Client: My target is a polymerase beta nucleotidyltransferase domain-containing protein from Candidatus Bathyarchaeota: MNLEKLRRIVEKICSKANCVYAILFGSYANGKIKDYSDIDLAVYFSDVKNDYMDTALNLAFKLEEALGRKVDVIPLNIADSIIKYEVFTHGILLYCTNHTKYFDDHVNAIDEYLDFKPCFERFYRKNLREI

My starting design is a 76-residue minibinder: MRRFFRRFRFFEEFDEEEILKRVAEKIADYMVSFLEENNGDLEEGLRLFEEEVEKSSGRSKRVYEYVVELLEEKMQ

The two are predicted to dock like this:
Amino acid sequence: MNLEKLRRIVEKICSKANCVYAILFGSYANGKIKDYSDIDLAVYFSDVKNDYMDTALNLAFKLEEALGRKVDVIPLNIADSIIKYEVFTHGILLYCTNHTKYFDDHVNAIDEYLDFKPCFERFYRKNLREI
Amino acid sequence: MRRFFRRFRFFEEFDEEEILKRVAEKIADYMVSFLEENNGDLEEGLRLFEEEVEKSSGRSKRVYEYVVELLEEKMQ
Repeated sequence: MNLEKLRRIVEKICSKANCVYAILFGSYANGKIKDYSDIDLAVYFSDVKNDYMDTALNLAFKLEEALGRKVDVIPLNIADSIIKYEVFTHGILLYCTNHTKYFDDHVNAIDEYLDFKPCFERFYRKNLREI
Repeated sequence: MRRFFRRFRFFEEFDEEEILKRVAEKIADYMVSFLEENNGDLEEGLRLFEEEVEKSSGRSKRVYEYVVELLEEKMQ
């Protein structure tokens, strides 16, 4: 399945859900796709009255039916900063109804990453040998 | 090869400001593509990011300032 077909299906299904934007990430976004590769989506949901995890699971189920392969949906509303950094830095935006929200969330994710923890972790990994 | 000089050089190569510029480039490229697909005006995009600069501080402000610069370059 190519990226444009994936985008069209994601757009169709996300437009009927409480999705502000959806970002493809992981191995599918990196072009290292195998026939058995899961599709990883990070989705920012609008203000929902239900649990974000339940909302993400329901969306994943609908996407799996349409795509014929396993789909994991991570709700960005409750994701940690490491996930956000990966998603915004390496992901591909497939669906968006509020571009300013998307831009702000990207910038804020990088800002959080650049604080102490992510920079310190990168320094540790590159400059301290594993014993 | 583990040397003090190489270790510090690696930190300089991962300059925070370079990361912010890359974020700004991605945002600017997305905005240009979006406006082209929707027959939009780069001046409208520029105005939007100028407002974001005014509302922002710290790293966010610098990112949006870079976006404004990139869009102005594309309008030449």

What does the site look like?

Consultant: It is mostly helical. The target offers a hydrophobic strip of F103, V107, I110 and L114, bordered by the acidic D104, D111 and D115. Binder helix 2 lies along the strip, while helices 3 and 4 face the acids. All structures and binding effects here are inferred by computation, not observed.

Client: Is the R7L/I27M/R59S candidate worse at binding than the start, our first reference?

Consultant: Yes, it is predicted to be far worse, with no reliable placement on the target. In the reference, binder R59 forms salt bridges with target D111 and D115, I27 rests on target F103, and R7 has no lasting contact. Serine cannot replace those bridges, a plausible cause, though the substitutions aren't separated.

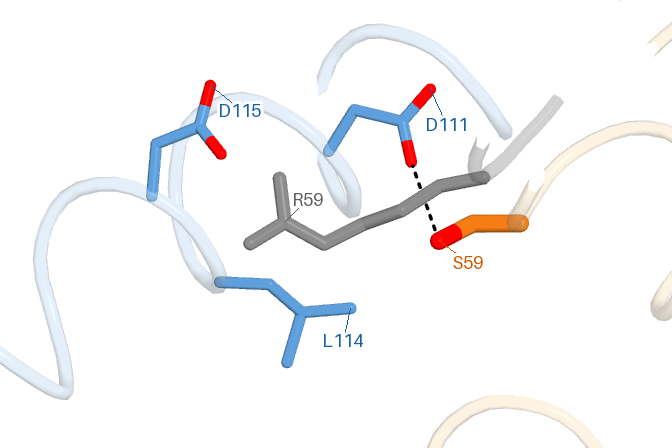
R59S beside target D111, L114 and D115, with the old side chain gray, the new one orange and target residues blue. These views use one predicted model apiece and draw its polar contacts as dashes; a bond that most other predictions lack is treated as absent in the text.

Client: Does binding survive R7L/F49I intact?

Consultant: No, it likely weakens, and the pose becomes uncertain. F49 in binder helix 3 lies against target F103. Isoleucine may fill that space less well than an aromatic ring, but R7L could also contribute.

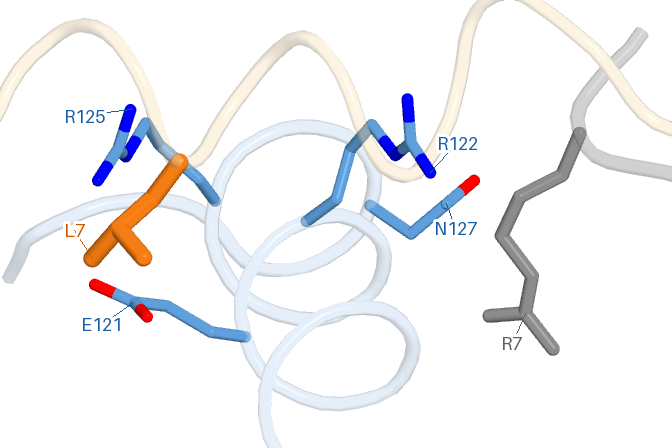
R7L, overlaid on the earlier pose, near target E121, R122, R125 and N127.

Client: Which way does L48T shift affinity?

Consultant: Neither way; affinity is likely unchanged. Binder L48 only grazes target T100, and threonine makes no lasting contact, so there seems little to lose.

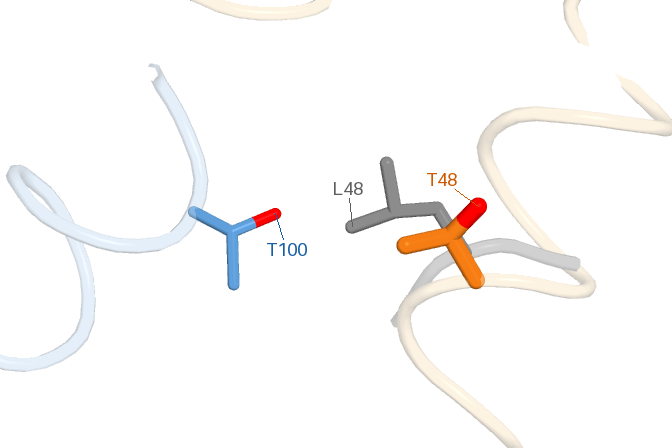
L48T beside target T100.

Client: Does F34R/L48M do anything to binding at all?

Consultant: Not really, it's predicted to be neutral. Arginine keeps phenylalanine's contact with target H99 and adds a hydrogen bond, while methionine reaches target F103. Binder L20 loses touch with target L114. The added contacts bring no clear gain, so the reference stays.

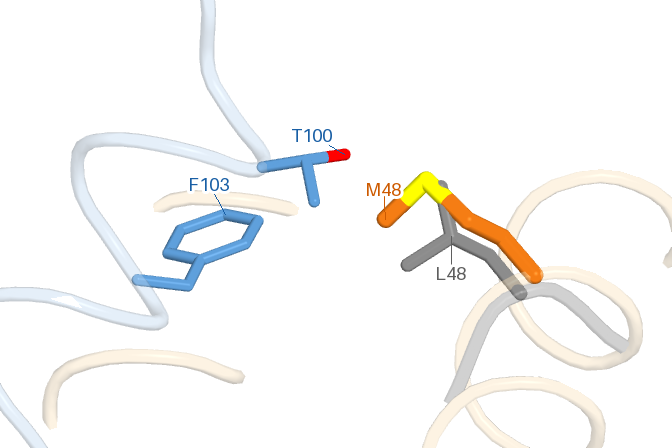
L48M beside target T100 and F103.

Client: I'm deciding whether to order Y64R. Does it bind better or worse?

Consultant: Far worse, by prediction. Y64 in binder helix 4 hydrogen-bonds to target D104 and leans on V107. Arginine might seem suited to that acid, yet no dependable pose emerges, suggesting that charge cannot replace the ring's fit.

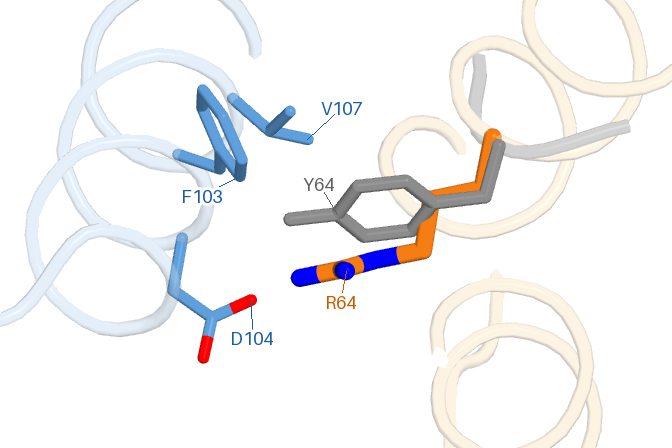
Y64R, overlaid on the earlier pose, near target F103, D104 and V107.

Client: How would you characterise the impact of F11D on the bound state?

Consultant: Its modelled stability is about the same, although the pose shifts. Neither residue at this helix 1 position holds a steady contact with the target.

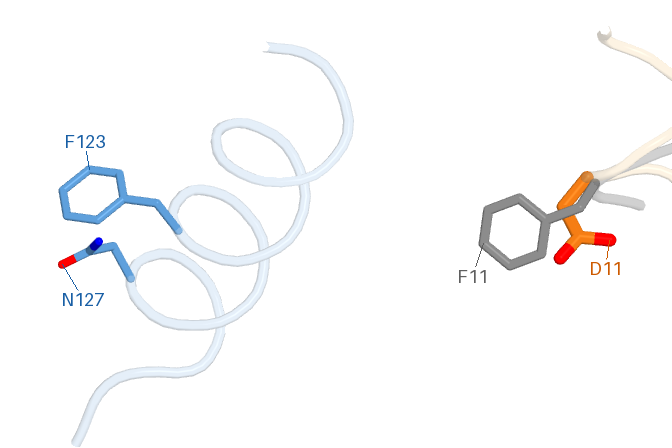
F11D near target F123 and N127.

Client: Is F34K/R59A/S60T worse at binding than the reference?

Consultant: Yes, far worse in the prediction, with no settled pose. Alanine removes binder R59's bridges to the target's acids, again a suspect. However, F34's contact with target H99 and S60's slight touch on target V107 and N108 are also at stake.

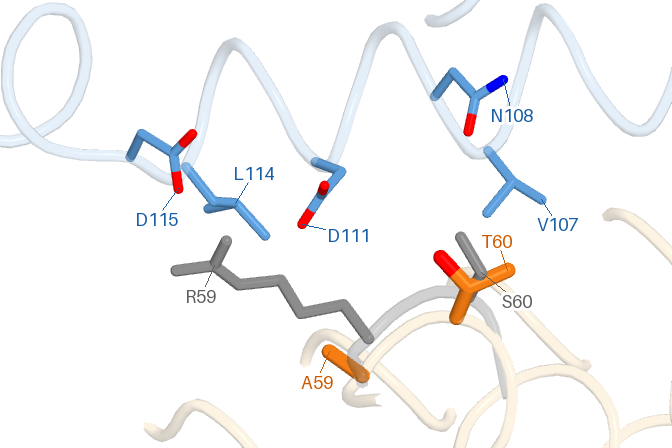
R59A/S60T, overlaid on the earlier pose, near target V107, N108, D111, L114 and D115.

Client: Does binding survive Y30D/Y64F intact?

Consultant: No, predicted binding weakens sharply, and no trustworthy pose remains. Binder Y30 lies against target L93, H99 and F103, a largely nonpolar setting where aspartate is probably costly. Y64F also removes the hydroxyl that can bond to target D104. Either could be responsible.

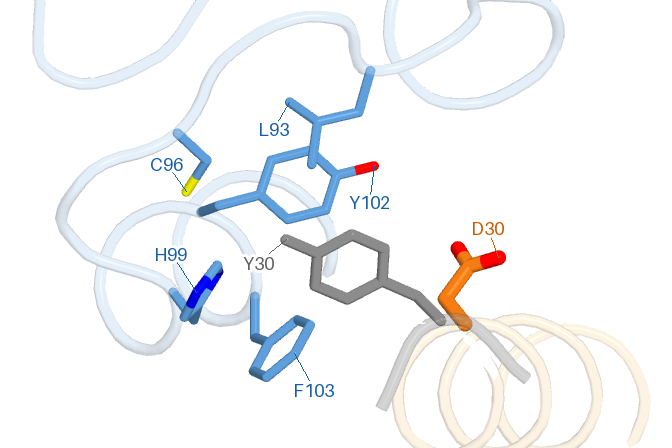
Y30D, overlaid on the earlier pose, near target L93, H99, Y102 and F103.

Client: Predict the direction in which F49Q/R59K shifts affinity.

Consultant: Downward; it likely drops steeply, and the placement is unclear. Glutamine puts a polar group where F49 meets target F103. Lysine keeps R59's charge but lacks its broad, hydrogen-bonding guanidinium group, which may matter for spanning target D111 and D115.

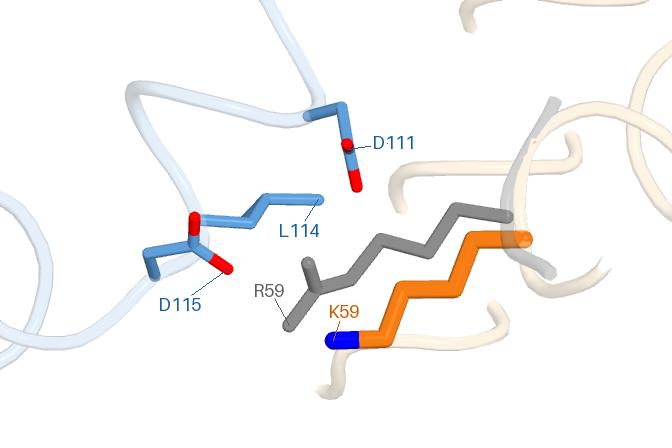
R59K, overlaid on the earlier pose, near target D111, L114 and D115.

Client: Does Y30V do anything to binding?

Consultant: Yes, it greatly strengthens predicted binding, and this candidate becomes the reference. Valine gives up tyrosine's contacts with target L93 and H99, including a hydrogen bond, and sits against Y102 and F103. A compact hydrophobic side chain seems to fit these rings better, which also agrees with the poor showing of the aspartate candidate.

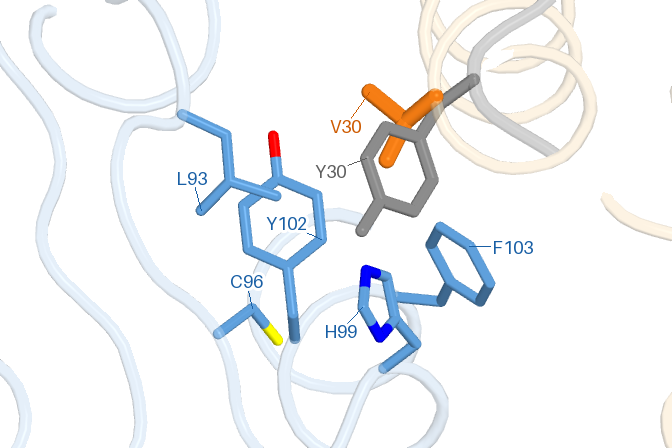
Y30V among target L93, H99, Y102 and F103.

Client: Suppose I order E16D on top of that. Better or worse?

Consultant: Worse; expected binding drops a long way. E16 in binder helix 2 rests on target L114, and with aspartate no convincing pose appears. The shorter side chain may lose reach, but that contact hardly explains so large an effect.

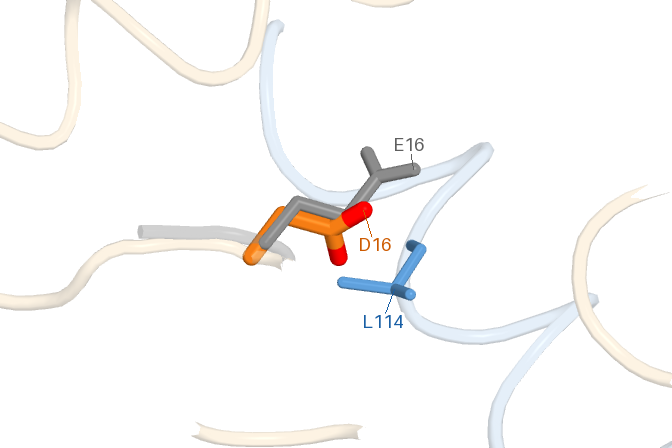
E16D, overlaid on the earlier pose, beside target L114.

Client: What does F11H/E12D/Y64A do to the bound state?

Consultant: It is strongly destabilised in the model, leaving no clear pose. In the current reference, binder F11 touches target Y113, F120 and E121, while E12 has no steady partner. Alanine strips away Y64's contacts with target D104 and V107, which fits the Y64R result, though the helix 1 substitutions may add to the loss.

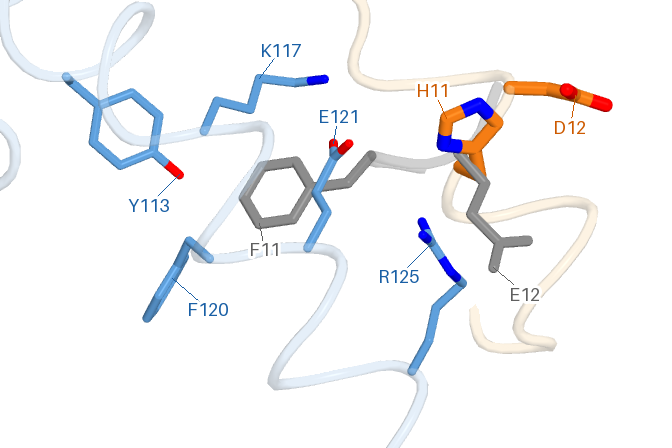
F11H/E12D, overlaid on the earlier pose, near target Y113, K117, F120, E121 and R125.

Client: Is V23A/M31A/S60K worse at binding than the reference?

Consultant: No, it's predicted to be better, and all three substitutions carry forward. The alanines keep their predecessors' partners: target H106 and I110 for A23, and F103 for A31. Binder I19 and I27 gain contacts, perhaps because smaller neighbours let helix 2 settle closer.

Where serine hardly reaches the target, K60 forms a salt bridge with D104, hydrogen-bonds to N108 and lies on V107. Binder Y64 loses its hydrogen bond to D104, but binder E52 no longer crowds that acid with a like charge. No single substitution can take the credit.

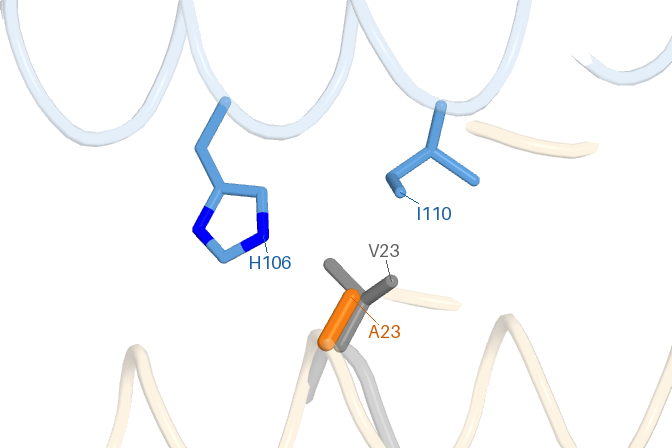
V23A beside target H106 and I110.

Client: Does binding survive E16D/E52K intact?

Consultant: Yes, and it is predicted to improve, making this the reference. In binder helix 3, E52 only brushes target T100, whereas K52 forms a salt bridge with target D104, taking over from binder K60. The pose shifts, and D16 keeps the contact with target L114 while pairing with K117. Since E16D alone does badly on the earlier reference, its effect probably depends on the surrounding substitutions.

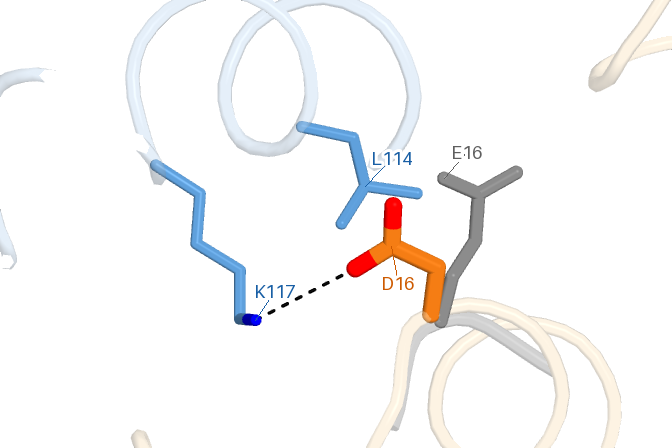
E16D beside target L114 and K117.

Client: In which direction does K52T/V63K move affinity?

Consultant: Downward; it likely falls a great deal, with no credible pose. Threonine cannot keep the salt bridge to target D104, and lysine puts a charge where binder V63 meets the hydrophobic target V107. Both could hurt.

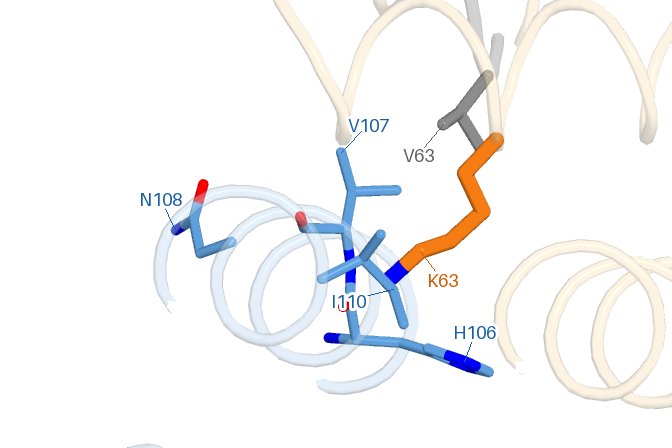
V63K, overlaid on the earlier pose, near target H106, V107, N108 and I110.

Client: Does R7Y/F8N affect binding at all?

Consultant: Not really, it's computed to be neutral. By now binder R7 pairs with target E86, and F8 touches target I82 and F120. Both replacements lose those contacts, while binder F11 picks up F120. These helix 1 contacts appear dispensable or replaceable.

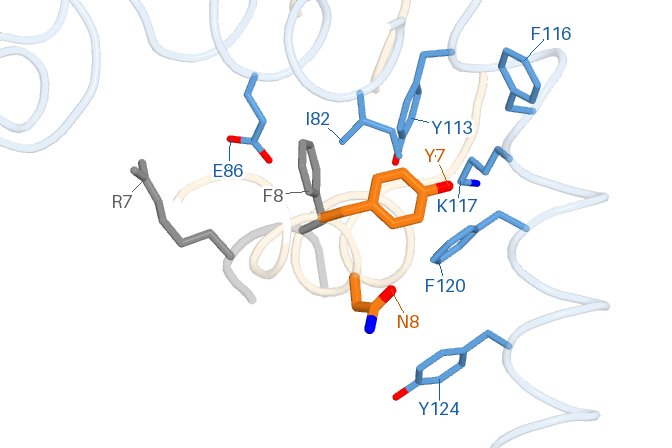
R7Y/F8N, with the old binder overlaid on the new pose, near target I82, E86 and F120.

Client: I'm considering ordering D16N. Does it bind better or worse?

Consultant: Neither, it's expected to be about the same. Asparagine still touches target L114 and trades the salt bridge with K117 for a hydrogen bond, so the negative charge seems unnecessary. The reference keeps D16.

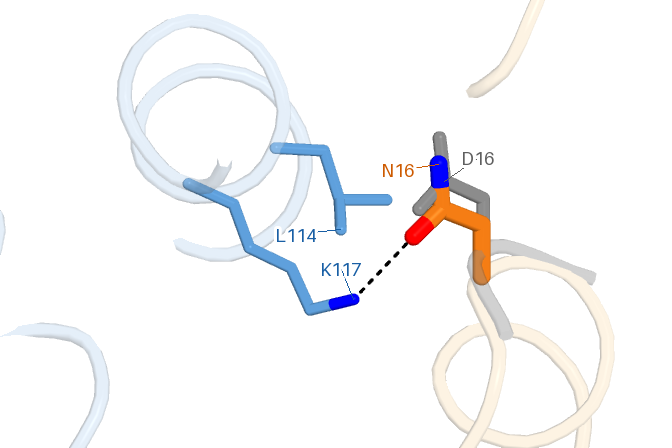
D16N beside target L114 and K117.

Client: How would you characterise the impact of E12N/L20S on the bound state?

Consultant: Its predicted stability is essentially unaltered. Binder E12 lies against target E121 and L20 against target L114, and both replacements only skim those partners. Neither contact seems to bear much load.

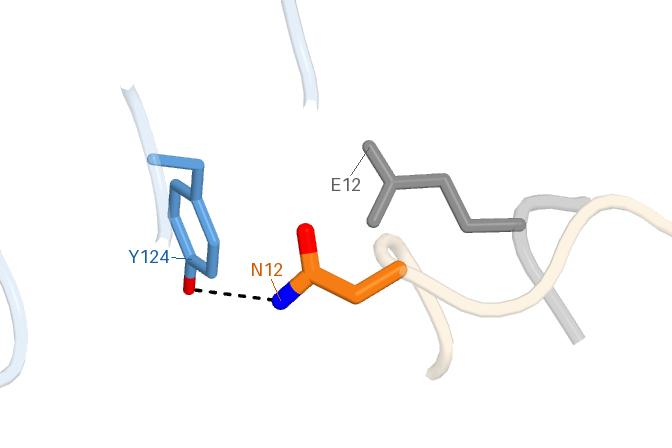
E12N, with the old binder overlaid on the new pose, near target Y124.

Client: Which design comes out best overall?

Consultant: The one carrying E16D/V23A/Y30V/M31A/E52K/S60K. It is predicted to bind far better than the start, with a confidently modelled interface. Its sequence is: MRRFFRRFRFFEEFDDEEILKRAAEKIADVAVSFLEENNGDLEEGLRLFEEKVEKSSGRKKRVYEYVVELLEEKMQ

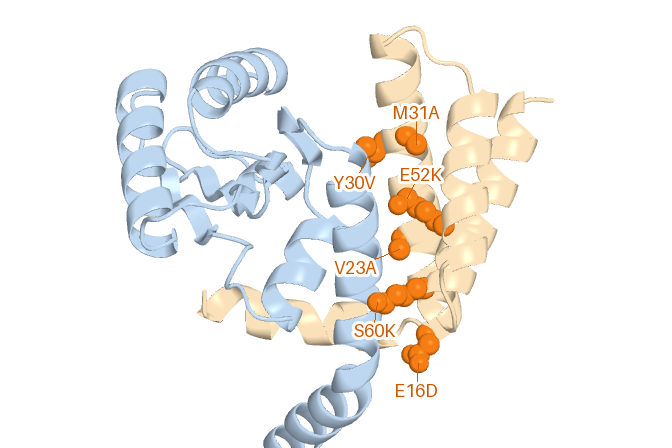
The whole final complex, with the target pale blue, the binder pale orange and side chains that differ from the start as orange spheres.

Client: So what does this target want from a binder?

Consultant: The predictions favor compact hydrophobic side chains along helix 2. The clearest case is binder V30 against target Y102 and F103, with A23 and A31 supported only as part of a group. Binder I27, F49 and V63 cover target F103 and V107, and K26, never varied, hydrogen-bonds to the target's backbone.

Along the acidic border they favor well-placed positive charges: binder R59 at target D111 and D115, K52 at D104, and K60 near N108 and D111. They also favor keeping tyrosine at binder position 64, where arginine alone is very costly.

Avoid replacing R59 or putting charged or polar residues at binder positions 30, 49 and 63, though those warnings come from combined substitutions. Position 16 depends on context, while positions 20 and 48 and much of helix 1 appear tolerant.